Minibinder design against a Nocardia arthritidis CSD protein

The target is a cold-shock domain (CSD) protein from Nocardia arthritidis. Its site is a patch of aromatic side chains on beta strands, bordered by charged residues.

Target sequence: MTDKEPVPMPTGVIKFYLPQRGYGFIAGTDDAPDMYVPAAGLADPDAAPPQEGDTVTYTIAHDDRGRPRADHVLIVHRASTPTTSARKRTGQQGQP

Starting binder, a helical design of 90 residues: SSKREKLKDFLKELSKDELKKIAGRIIEALSKSPAFAEEMQKDTGLSTKEIKEVLSKVKKVAKENEDEDDDSKVMAKIIAAAEEVLKKFN

Modelled complex:
């Protein structure tokens, strides 16, 4: 293979994702541009959909008209942590 | 009309807090991505100009009513404001 520098997968943070509509937008990190994410670009459509604040990795693909979109979008960190959900109840269970 | 119902369904899927928070982000995304704009037009039956004007008004109404605890009351105001904007394009 050719001698190429390692290129990290693009990373971004979900600006919004509308799961019932199947589209959203990724805020690029550093100088990367913001990126449209369709449902077809999600790496695992059976996983819980992205939510605002989630960190994702993705590749950049292009549609039939050459317009860029995110593809192989994978959530690598969810903004809501299991510790928050497991330890801090919303007041429903205030006693043991 | 079908157009009005599609818009109402879109807005009702979001809370007033979500609309306040993300309406501006959607408006920005419409300007940055023709692919996203096309998807929104298919989804709502509205032009990009109509969508931006509706969302701009919706954002203002959501912010003006941020202290109202009755979400249904605020959503009714948001829907009415969106319909008023759409009358300008008929």
């Amino acid at each position: 293979m050719t001698d190429k520098e390692p290129v990290p997968m693009p990373t971004g943070v979900i600006k919004f994702y509308l799961p019932q509509r199947g589209y959203g937008f990724i805020a690029g990190t550093d100088d990367a541009p913001d990126m449209y994410v369709p449902a077809a670009g999600l790496a695992d459509p059976d996983a819980a959909p992205p939510q605002e604040g989630d960190t994702v990795t993705y590749t950049i693909a292009h549609d039939d008209r050459g317009r860029p979109r995110a593809d192989h979008v994978l959530i690598v960190h969810r903004a809501s942590t299991p510790t928050t959900s497991a330890r801090k109840r919303t007041g429903q269970q205030g006693q043991p | 009309s079908s157009k009005r119902e599609k818009l109402k369904d879109f807005l009702k899927e979001l809370s007033k807090d979500e609309l306040k928070k993300i309406a501006g982000r959607i408006i920005e995304a419409l300007s940055k991505s023709p692919a996203f704009a096309e998807e929104m037009q298919k989804d709502t039956g509205l032009s990009t100009k109509e969508i931006k004007e509706v969302l701009s008004k919706v954002k203002k109404v959501a912010k003006e009513n941020e202290d109202e605890d009755d979400d249904s009351k605020v959503m009714a105001k948001i829907i009415a404001a969106a319909e008023e904007v759409l009358k300008k394009f008929n």

The target's aromatic residues here are F16, Y23, F25 and Y36. All structures and binding effects below are predicted by computation, not measured. Each mutant is built on and compared with the best design so far, called the reference.

The first mutant has K to R at position 21, where the binder's lysine forms a salt bridge with target E52. In terms of predicted binding, this is an improvement over the reference, and it is kept. Arginine makes the same bridge, and its broader charged group may engage the carboxylate more easily.

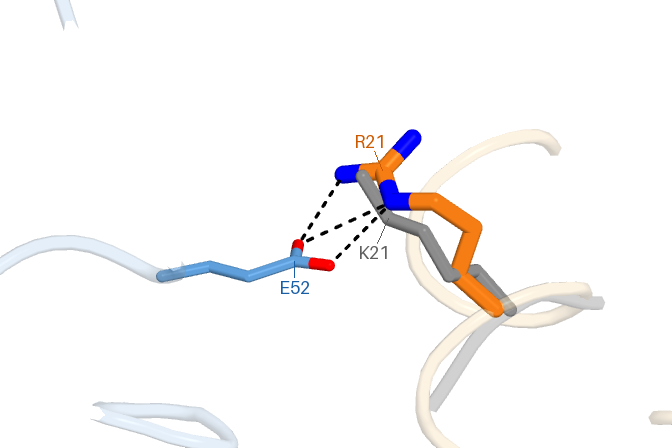
K to R at position 21 beside target E52, with the old side chain gray, the new one orange and target residues blue. Dashes in these pictures mark polar contacts in a single prediction; the text follows the consensus of the predictions, so the two can differ.

E to D at position 13 shortens a side chain that touches target Q20 and pairs with target R21. Our model estimates that binding hardly changes, so the reference stays. Aspartate preserves both interactions, and binder D9 gains a backbone hydrogen bond with target R21.

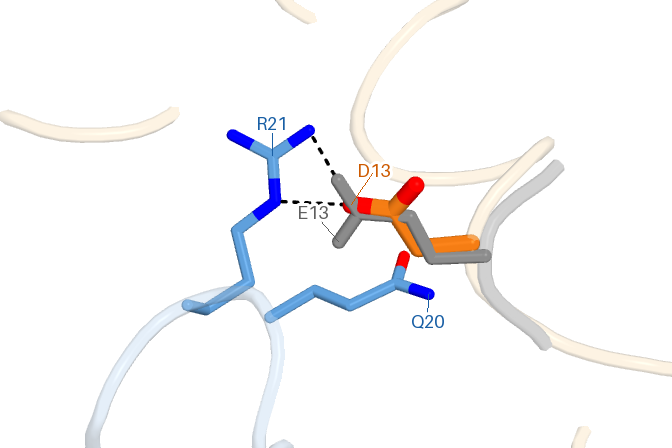
E to D at position 13, with target Q20 and R21.

The next mutant combines D to E at position 9, I to T at position 26 and E to D at position 28. Binder D9 grazes target R21, I26 rests on target F16, and E28 pairs with target K15. Predicted affinity turns out far lower, and the binder cannot be placed reliably. A smaller, more polar residue against F16 is one possible cause, though the replacements are not separated.

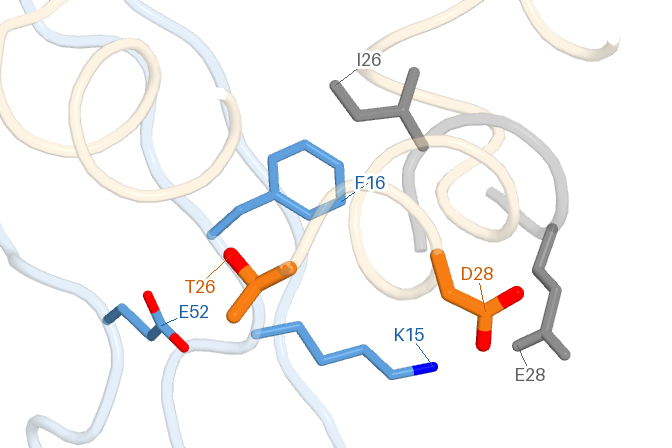
I to T at position 26 and E to D at position 28, overlaid on the earlier pose, with target K15, F16 and E52.

I to L at position 26 comes with A to W at position 29. Both original residues lie against target F16, and A29 also meets target F25. The pair severely compromises predicted affinity, leaving no dependable binding geometry. Tryptophan may be too large for the space alanine occupies, although leucine's different shape could also matter.

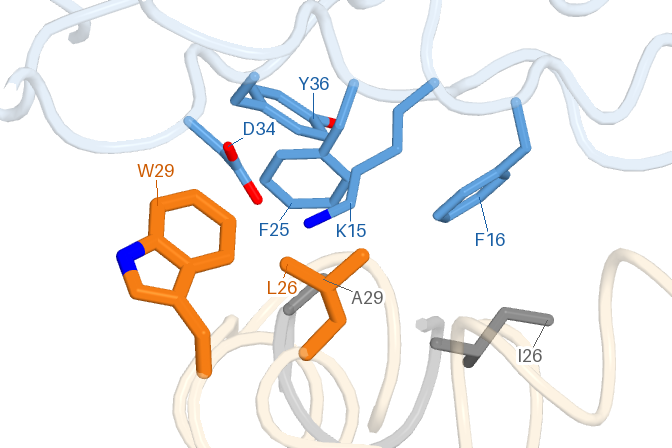
A to W at position 29 and I to L at position 26, with target K15, F16, F25, D34 and Y36.

E to Q at position 13 and I to T at position 26 alter the salt bridge to target R21 and the contact with target F16, respectively. For modelled binding, this is a large step backward, with no clear docking arrangement. Threonine again may cover the aromatic ring poorly, but this pair alone cannot establish that.

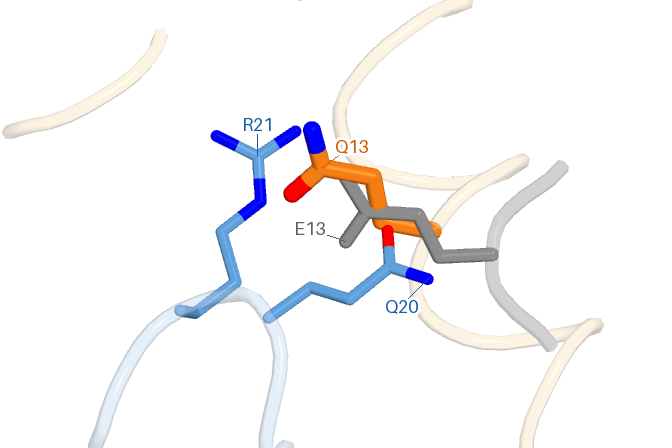
E to Q at position 13, overlaid on the earlier pose, with target Q20 and R21.

Another mutant has E to A at position 13, beside target Q20 and R21, and L to Y at position 14, a loop residue touching target L18. Our model estimates that these diminish binding. The Q20 and L18 contacts persist, but the salt bridge disappears. Binder I22 also leaves target F16, and binder R25 shifts its packing from target K15 to E52, suggesting a wider disturbance.

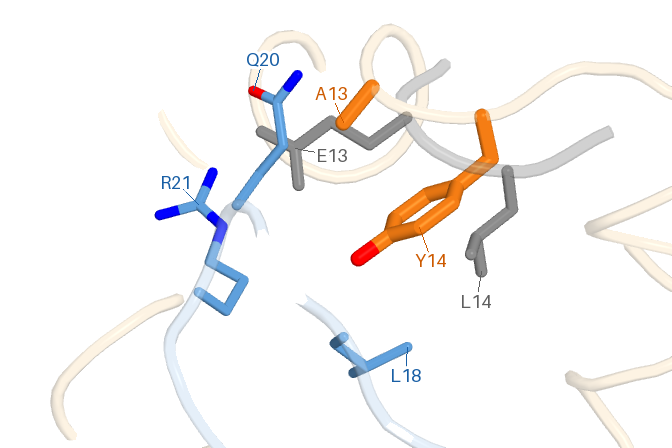
E to A at position 13 and L to Y at position 14, with target L18, Q20 and R21.

R to N at position 21 replaces a binder arginine paired with target E52. Computed affinity turns out lower. Short, neutral asparagine makes no lasting target contact, which suggests this position needs a long, positive side chain.

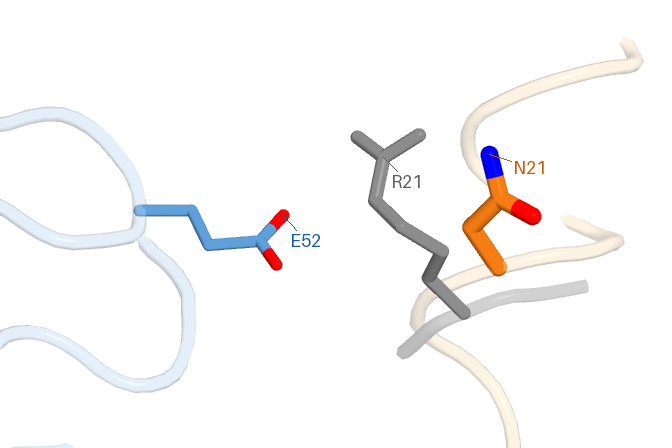
R to N at position 21, with target E52.

E to Q at position 13 now appears alone, neutralizing the glutamate next to target Q20 and R21. The replacement largely spares predicted affinity, and the reference stays. Glutamine hydrogen-bonds to target R21 while binder D9 takes up a salt bridge to it, perhaps compensating. This points to T26 as the likely problem in the earlier Q13 and T26 pair.

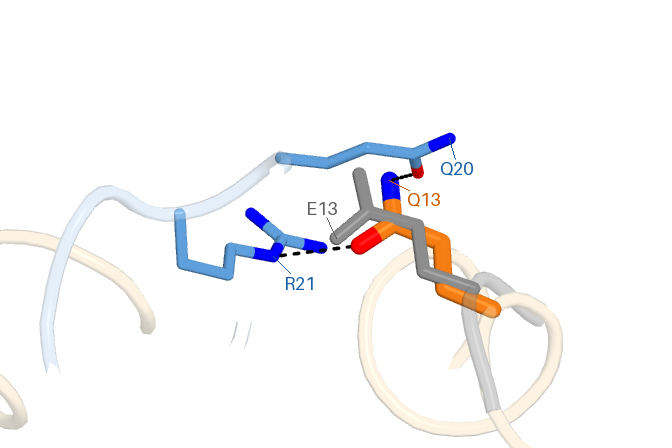
E to Q at position 13, with target Q20 and R21.

Next come F to L at position 36, E to D at position 39 and E to D at position 68. Binder F36 contacts target F16, Y23 and Y36, E39 touches target Y23, and E68 has no stable target partner. In predicted binding, the mutant improves on the reference, and all three replacements carry forward. L36 retains the tyrosines but not F16, while D39 keeps Y23 and adds packing and a hydrogen bond with target Y36. That bond may help, even as binder A35 loses touch with target R67, but no replacement is isolated.

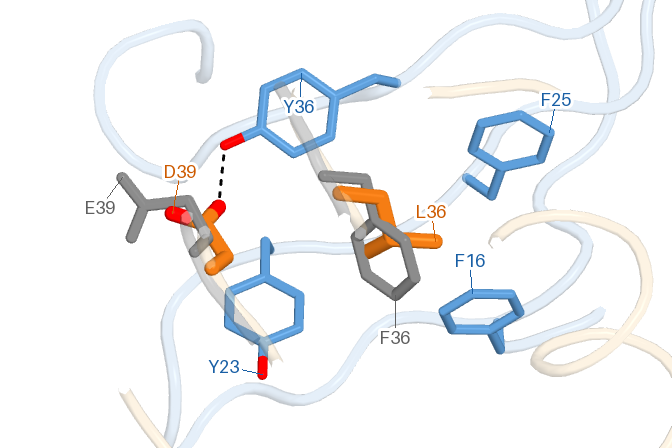
F to L at position 36 and E to D at position 39, with target F16, Y23, F25 and Y36.

The following mutant has E to D at position 13, L to F at position 36 and S to K at position 72. Binder E13 pairs with target R21, L36 meets target Y23 and Y36, and S72 lacks a steady target contact. Together they compromise expected affinity. D13 holds its bridge and F36 adds target F16 and F25, so the contacts do not explain the loss.

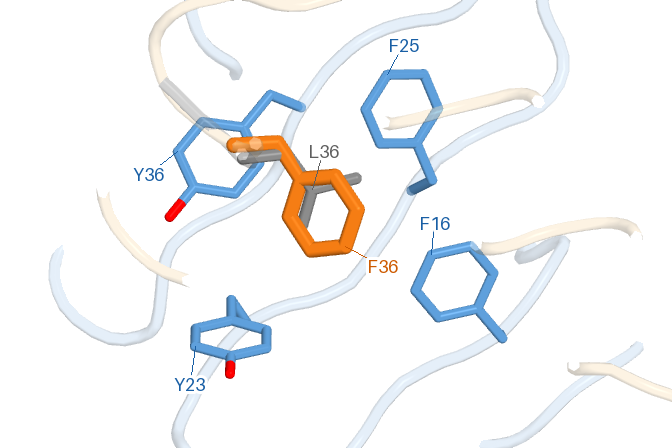
L to F at position 36, with target F16, Y23, F25 and Y36.

A to V at position 29, against target F16 and F25, accompanies D to L at position 39, against target Y23 and Y36. Predicted binding takes a large step backward, and the binder's placement becomes uncertain. Valine may crowd the rings, and leucine cannot supply aspartate's hydrogen bond; either could contribute.

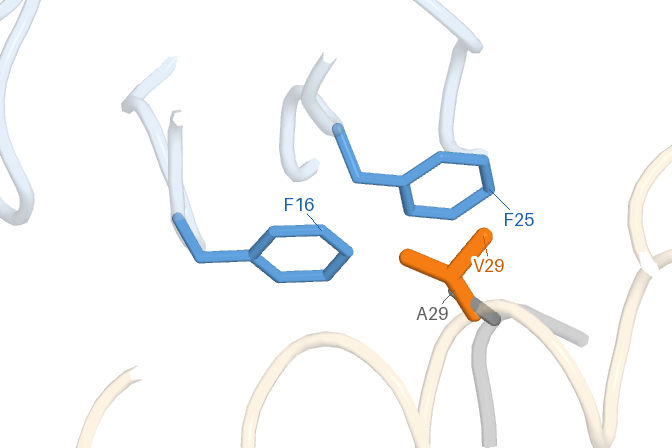
A to V at position 29, overlaid on the earlier pose, with target F16 and F25.

D to R at position 39 changes only the residue hydrogen-bonded to target Y36. Our model estimates that this greatly diminishes binding, and it finds no trustworthy pose. Since both glutamate and aspartate are accommodated here, arginine's positive charge or bulk probably suits the spot poorly.

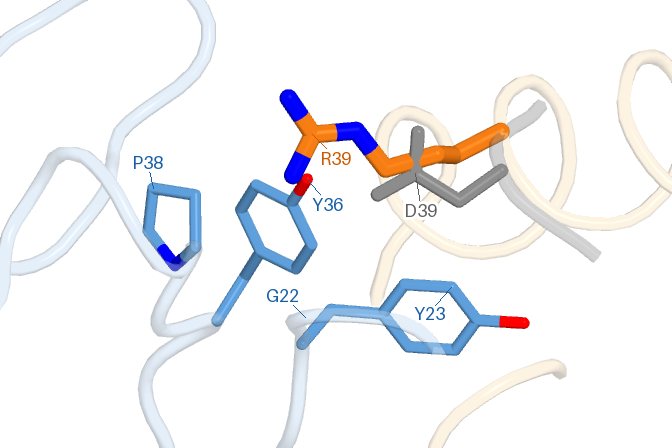
D to R at position 39, overlaid on the earlier pose, with target G22, Y23, Y36 and P38.

E to D at position 13, K to Y at position 32 and E to Q at position 38 all involve salt bridges: to target R21, to target D34, and to target R65 and R67, respectively. Modelled affinity turns out much lower. D13 keeps its bridge, Y32 touches target F25 and hydrogen-bonds to target K15 and D34, and Q38 hydrogen-bonds to R67. Trading charge pairs for neutral hydrogen bonds may be the cost, though positions 32 and 38 are not tested separately.

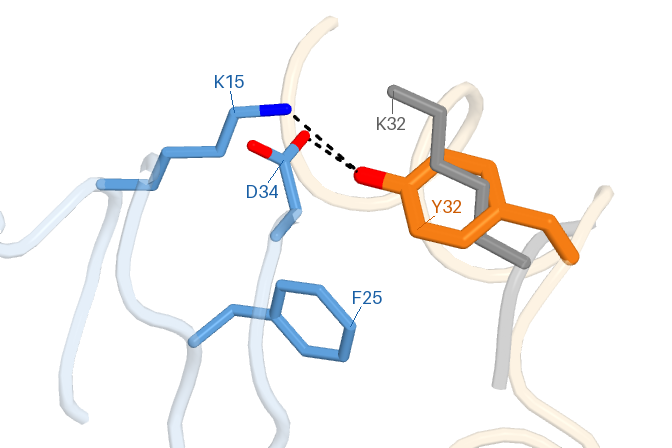
K to Y at position 32, with target K15, F25 and D34.

D to K at position 39 is paired with D to S at position 43. Binder D39 sits against target Y23 and Y36, while D43 bridges to target R21 and hydrogen-bonds to Y23. The pair sharply compromises predicted affinity, and no reliable complex emerges. This fits position 39 disfavoring positive charge, but removing the D43 carboxylate could matter too.

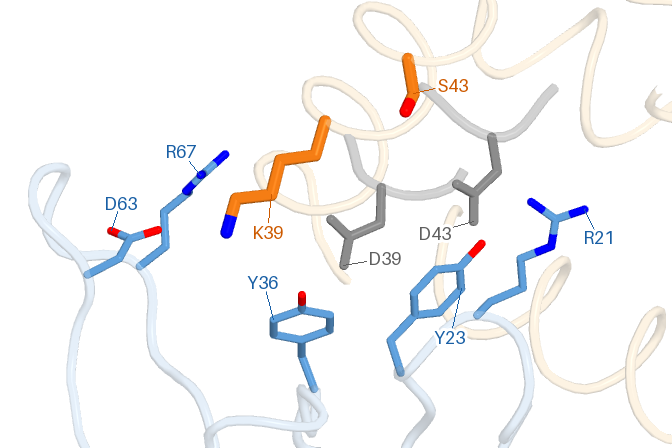
D to K at position 39 and D to S at position 43, overlaid on the earlier pose, with target R21, Y23, Y36, D63 and R67.

F to G at position 10 and E to D at position 38 change a ring lying on target L18 and R21 and an acid paired with target R65 and R67. In computed binding, this is a major step backward, with the pose unresolved. Glycine removes hydrophobic surface and may loosen the helix, while aspartate may fall short of the arginines.

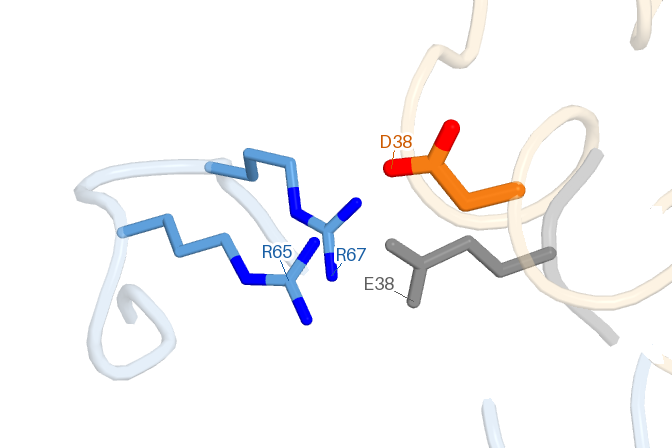
E to D at position 38, overlaid on the earlier pose, with target R65 and R67.

K to R at position 20 and E to G at position 84 affect binder residues with no persistent target contact. Our model estimates that they boost binding, and both are kept. Neither new residue engages the target steadily, so direct contacts do not explain the gain.

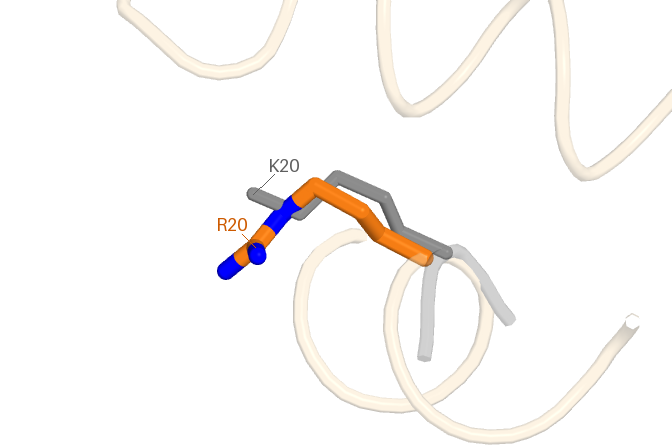
K to R at position 20, with no target residue near enough to draw.

This last mutant is the best overall and is predicted to bind far better than the starting design. It carries R20, R21, L36, D39, D68 and G84.

Final sequence: SSKREKLKDFLKELSKDELRRIAGRIIEALSKSPALAEDMQKDTGLSTKEIKEVLSKVKKVAKENEDDDDDSKVMAKIIAAAEGVLKKFN

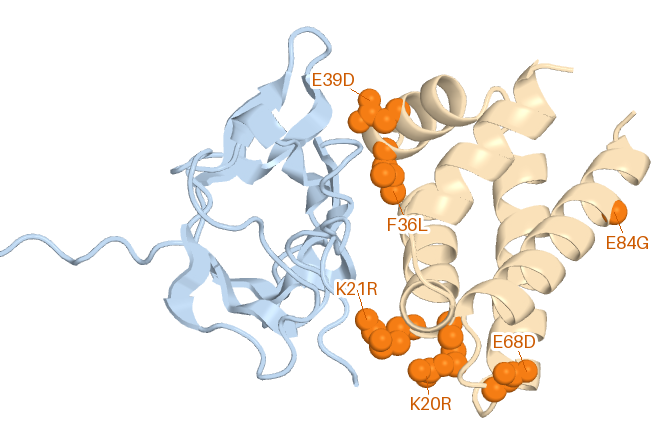
The final complex, with the target pale blue, the binder pale orange and side chains that differ from the start as orange spheres.

The predictions favor a binder that covers the target's aromatic patch with moderately sized hydrophobic side chains: I22 and I26 on target F16, a small A29 against target F16 and F25, and L36 among target F16, Y23 and Y36 in the final complex. Binder F10 and L14 cover target L18, and binder D39 offers a short acid to target Y36.

Around that patch, they favor complementary charges: binder R21 and R25 for target E52, K32 for target D34, E28 for target K15, E38 for target R65 and R67, and D43 for target R21. Binder position 13 accepts E, D or Q. The clearest things to avoid are a short, neutral residue at 21, arginine at 39 and threonine at 26. Combined replacements also caution against enlarging position 29 or giving up F10, K32, E38 and D43.